A glutamate projects from a helix crowded with acidic residues on this target, a RelE/ParE family toxin of a type II toxin-antitoxin system from Acidobacteriota. The binder facing it is an antibody Fv.

Target sequence: MRVVFSSAAERDVKRALDFYLDEAGAEVADDFIDCLEAKLDRIKTNPEIYRVVAKDLRRAELDRYPYSIVYRIVNKSLIRVTTVRHHKQHPDFGLRR

Starting design: VH: QVQLQQSGPELVKPGVSVKISCKASGYFNDYNAFYWVKQRPGQGLEWIGWISPYDGKTKYNEKFKGKATLTADTSSSTASMQLSSLTSEDSAVYFCARMTSSYHNYWGQGTSVTVSS VL: DIVLTQSPASLAVSLGQRATISCRASESVLLFSFNLLNWYQQKPGQPPKLLIYRASKLASGIPARFSGSGSRTDFTLTINPVEADDVATYYCQQSIGSKYTFGSGTKLEIK

Numbering runs sequentially along each chain and follows no antibody scheme. Each candidate is compared with the baseline, the best design so far. All structures and outcomes here are computed predictions, untested by experiment.

## Candidate 1: heavy Y27K/light F34R

Heavy Y27 in CDR-H1 rests against target R96, while light F34 in CDR-L1 covers target K14, L17, D18 and L21. Making both basic is computed to be strongly unfavorable, and no reliable pose emerges. Lost aromatic packing may outweigh any attraction to the acidic surface, though either mutation could be responsible.

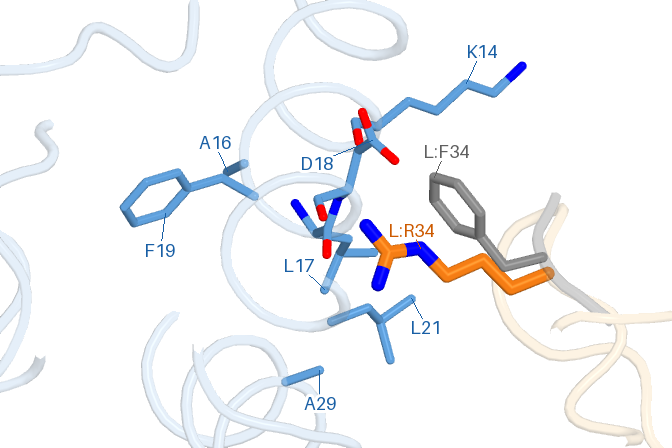
Light F34R overlaid on the earlier pose near target K14, L17, D18 and L21, with the old side chain gray, the new one orange and target residues blue. The close-ups each come from a single predicted structure, whose polar contacts are dashed; the text counts only contacts that most of the models share.

## Candidate 2: heavy N29D/S101D

Heavy N29 lies against target L95, and heavy S101 in CDR-H3 grazes target L21 and D22. The pair is computed to be unfavorable. The complex cannot be placed with confidence, perhaps because heavy D101 is repelled by target D22 and E23.

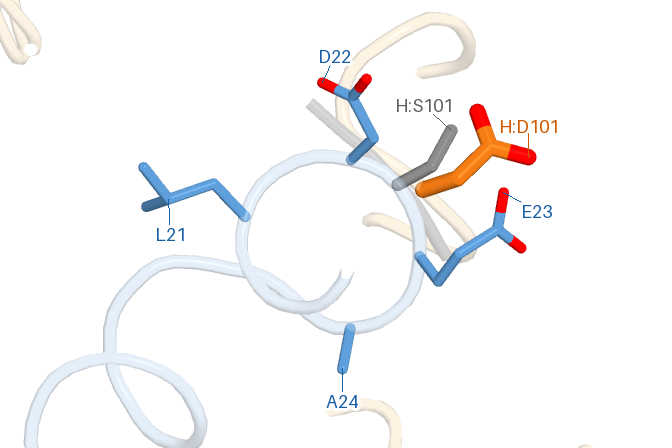
Heavy S101D beside target L21, D22, E23 and A24.

## Candidate 3: heavy N29F/T100V

Heavy N29, the contact to target L95, now changes along with heavy T100, which skims target D22, E23 and A24. This more hydrophobic combination is computed to be unfavorable. With no dependable pose, the contacts cannot explain why.

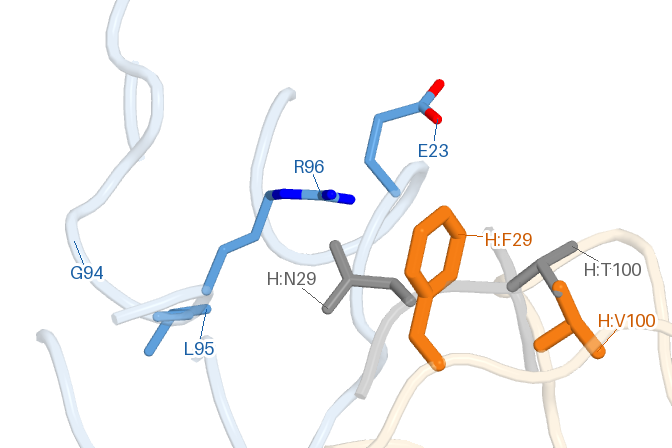
Heavy N29F/T100V with target E23, G94, L95 and R96.

## Candidate 4: heavy Y35K

Heavy Y35 in CDR-H1 hydrogen-bonds to target E27, the projecting glutamate. Lysine here is computed to be favorable and enters the baseline. A salt bridge replaces the hydrogen bond, and heavy A33 also settles against target E27. In CDR-H2, heavy K57 and K59 gain salt bridges to target D31 and D30 respectively, although heavy Y103 stops packing against target D22. One well-placed charge seems to seat the heavy chain along the acidic helix.

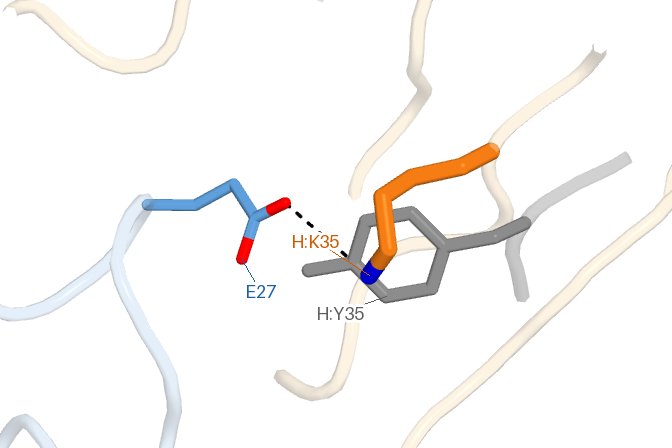
Heavy Y35K facing target E27.

## Candidate 5: light G97S

Light G97 in CDR-L3 only brushes target D30. Serine is computed to be highly unfavorable, leaving the pose uncertain. So faint an original contact does not account for a loss this large.

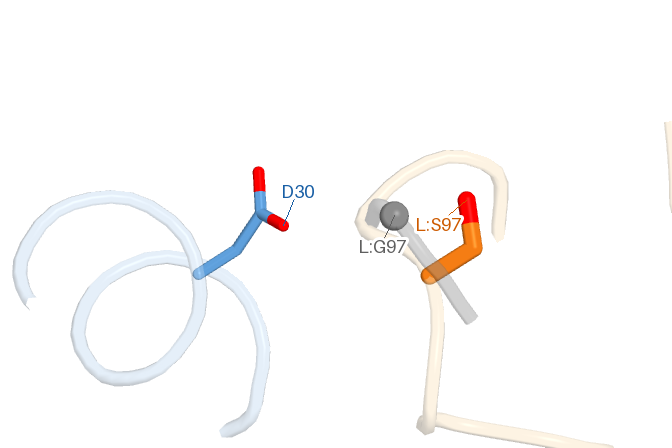
Light G97S superimposed on the baseline pose near target D30.

## Candidate 6: light S33P

Light S33 in CDR-L1 just reaches target K14. Its replacement by proline is computed to be strongly unfavorable. The ring packs against K14, but the pose shifts, and heavy A33, K57 and K59 lose their new contacts. Proline's constrained backbone may reshape the loop enough to move the whole Fv.

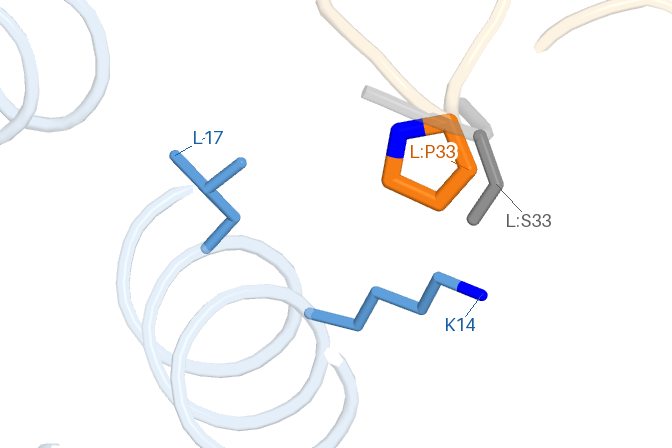
Light S33P next to target K14 and L17.

## Candidate 7: heavy S102G/light F32Y

Heavy S102 shares a backbone hydrogen bond with target D22, and light F32 lies on target E10, V13, K14 and L17. Together the mutations are computed to be favorable, and both are carried forward. Heavy G102 keeps the bond, while heavy Y103 adds its own backbone bond to target D22 and packs against target L21. Light Y32 trades target E10 for I33. Glycine may let CDR-H3 fit closer while tyrosine finds more hydrophobic surface, but their contributions cannot be separated.

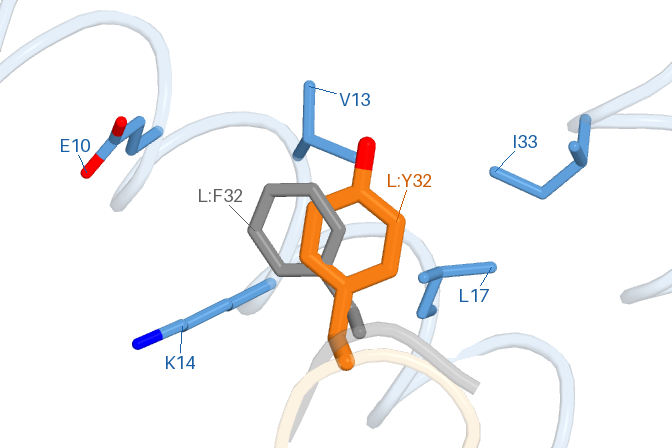
Light F32Y among target E10, V13, K14, L17 and I33.

## Candidate 8: light S33L/S98A

Light S33 sits at the edge of target K14, while light S98 contacts target E27 and hydrogen-bonds to target D30. Removing both hydroxyls is computed to be unfavorable. The leucine packs against K14, but the alanine keeps only E27, and heavy Y103 loses its backbone bond. The missing hydrogen bonds may contribute, though this pairing cannot assign blame.

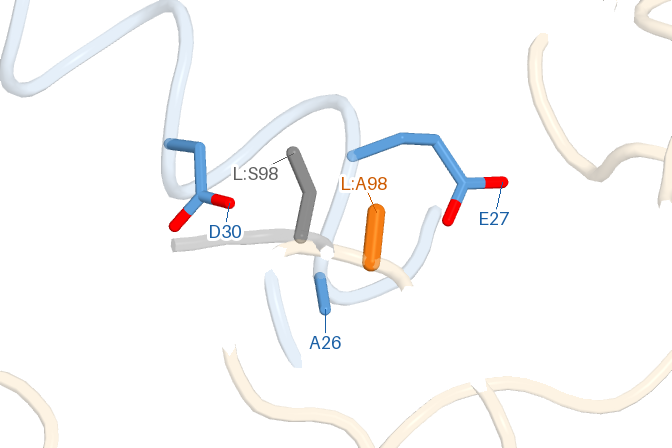
Light S98A beside target A26, E27 and D30.

## Candidate 9: heavy K35Y/light F34A

Heavy K35 pairs with target E27, and light F34 spans target K14, L17, D18 and L21. The double change is computed to be very unfavorable. In a shifted pose, the restored tyrosine finds no stable partner and the alanine scarcely reaches L21. Giving up a salt bridge and a broad packing surface together probably loosens both chains.

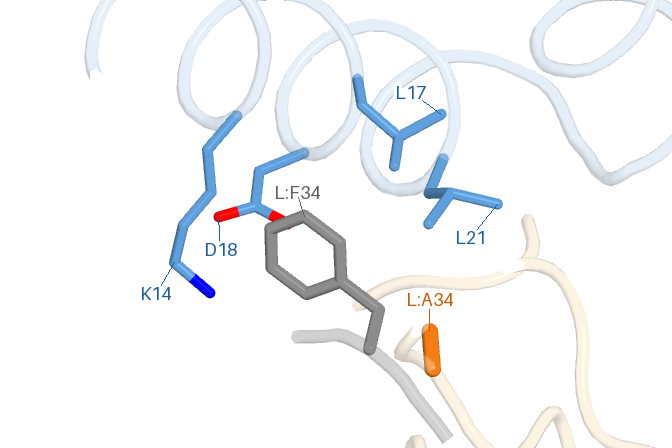
Light F34A over target K14, L17, D18 and L21.

## Candidate 10: heavy K57H/S101R

Heavy K57 forms a salt bridge with target D31, and heavy S101 now rests on target E23. The result is computed to be strongly unfavorable. Histidine, usually uncharged, holds no lasting contact, arginine merely grazes E23, and heavy K59 loses target D30. Added positive charge at one position apparently cannot replace salt bridges at others, although neither mutation is tested alone.

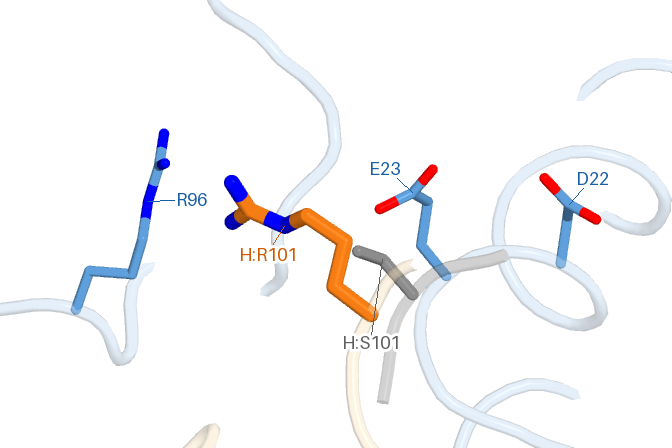
Heavy S101R with target D22, E23 and R96.

## Candidate 11: light G97R

Light G97 still makes only glancing contact with target D30. Arginine is computed to be about neutral, so the baseline stands. It gains no salt bridge to D30, and heavy Y103 loses its backbone bond. Since the smaller serine fares much worse on an earlier baseline, simple crowding does not explain this position.

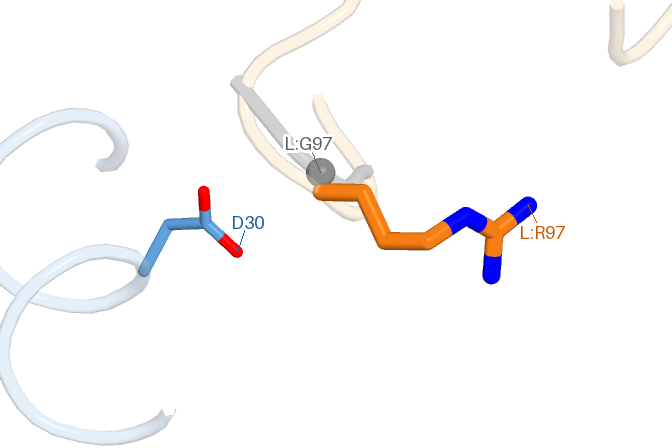
Light G97R near target D30.

## Candidate 12: light R54Q

Light R54 in CDR-L2 forms salt bridges with target D18 and D22 and leans on target L21. Swapping it for glutamine is computed to be sharply unfavorable. The new side chain only skims L21 and D22, the pose moves, and heavy K59 parts from target D30. A neutral amide probably cannot hold neighboring carboxylates as the long, charged arginine does.

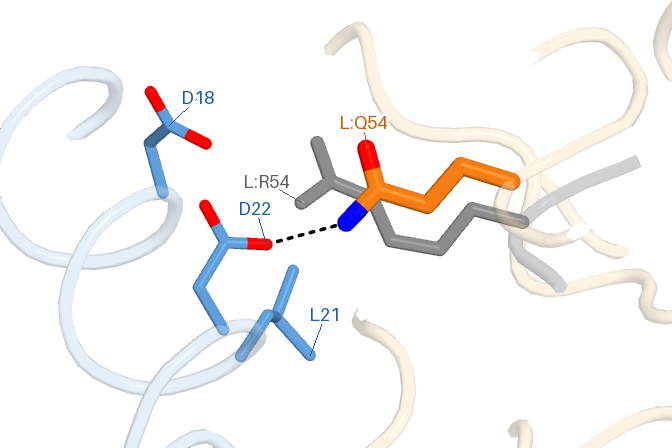
Light R54Q opposite target D18, L21 and D22.

## Candidate 13: light S33L

Light S33, in marginal contact with target K14, now becomes leucine on its own. This is computed to be highly unfavorable, with no trustworthy pose. Leucine is therefore damaging even without light S98A. Taken with proline, it suggests that this position prefers a small, polar residue.

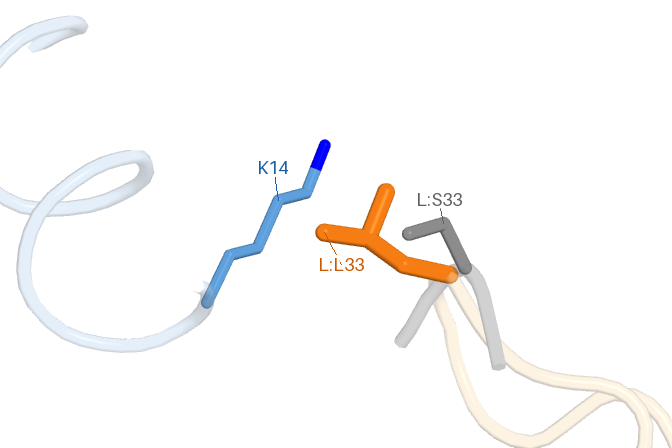
Light S33L overlaid on the baseline pose beside target K14.

## Candidate 14: heavy G102M

Heavy G102 bonds backbone to backbone with target D22. Methionine is computed to be unfavorable. It makes no persistent contact, and although heavy T100 and A33 gain hydrogen bonds, heavy K57 and K59 lose their salt bridges. Both serine and glycine support the backbone bond, so bulk is a likely problem.

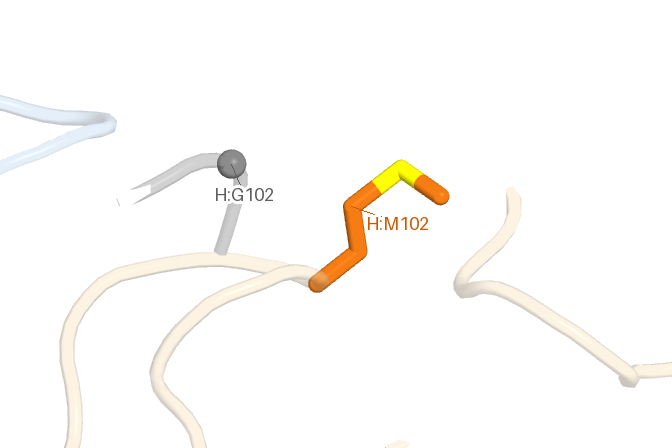
Heavy G102M with the earlier binder laid onto the new pose and no target residue near enough to draw.

## Candidate 15: light Y100A

Light Y100 in CDR-L3 presses against target E27 and hydrogen-bonds to it. Trimming it to alanine is computed to be strongly unfavorable. Those contacts vanish, and heavy Y31, K59 and M99 lose contacts too. The tyrosine likely helps position both chains around the glutamate.

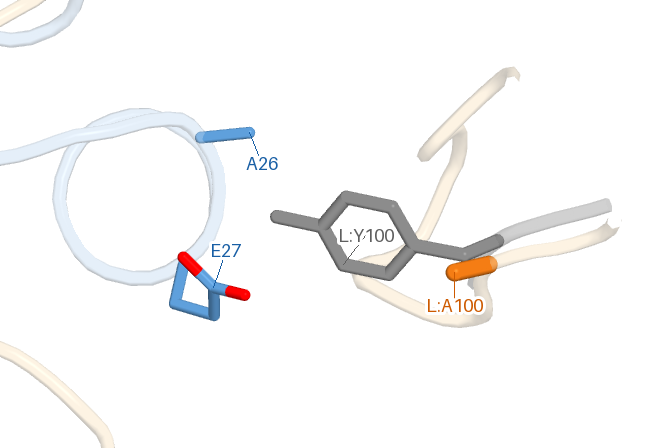
Light Y100A next to target A26 and E27.

## Candidate 16: light F34V

Light F34 still covers target K14, L17, D18 and L21. Valine is computed to be favorable and joins the baseline. It retains only K14 and L17, but nearby light Y32 leaves target K14, gains packing on target F5 and L36, and hydrogen-bonds to target E37. A compact hydrophobe may give that tyrosine room while keeping packing that alanine cannot supply, though alanine and arginine are only tried here alongside other mutations.

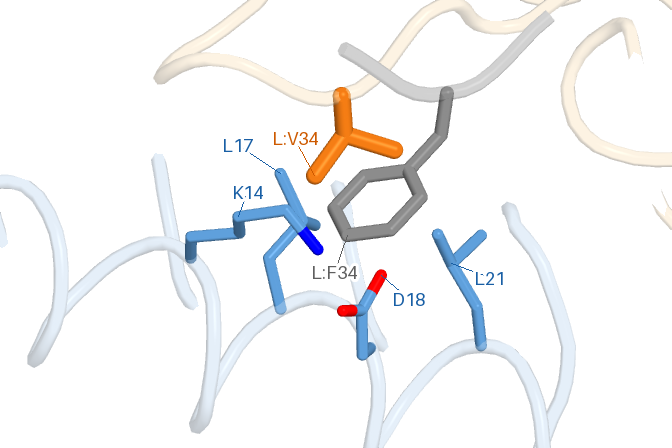
Light F34V with target K14, L17, D18 and L21.

## The resulting design

The best design is candidate 16, carrying heavy Y35K/S102G and light F32Y/F34V. It is computed to be far more favorable than the start, with a confidently predicted interface.

Final sequence: VH: QVQLQQSGPELVKPGVSVKISCKASGYFNDYNAFKWVKQRPGQGLEWIGWISPYDGKTKYNEKFKGKATLTADTSSSTASMQLSSLTSEDSAVYFCARMTSGYHNYWGQGTSVTVSS VL: DIVLTQSPASLAVSLGQRATISCRASESVLLYSVNLLNWYQQKPGQPPKLLIYRASKLASGIPARFSGSGSRTDFTLTINPVEADDVATYYCQQSIGSKYTFGSGTKLEIK

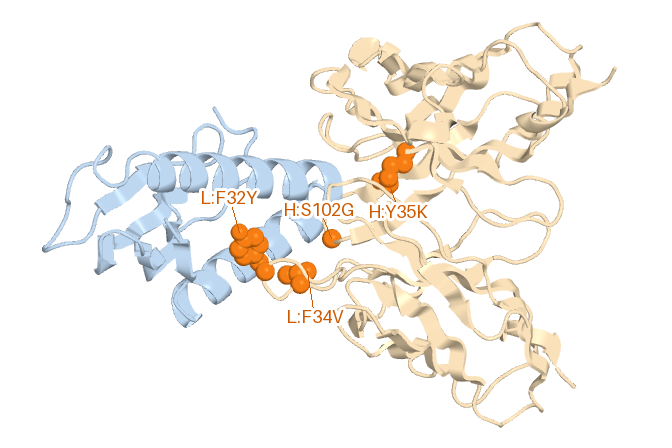
The whole final complex, with the target pale blue, the binder pale orange and side chains changed from the start as orange spheres.

## What this target wants

The predictions favor positive charges placed where they can pair directly: heavy K35 with target E27, heavy K57 with target D31, heavy K59 with target D30, and light R54 with target D18 and D22. Target E27 also takes a hydrogen bond from light Y100, which is worth keeping.

On the hydrophobic patch, they favor tyrosine at light 32, against target F5, V13, I33 and L36, beside a compact valine at light 34. Small residues suit light 33, where serine ends up bonded to target E10, and heavy 102, where the backbone meets target D22.

They disfavor stripping the paired charges, putting proline or leucine at light 33, and adding bulk at heavy 102. Extra positive charge that finds no salt bridge brings no predicted benefit, even on so acidic a surface.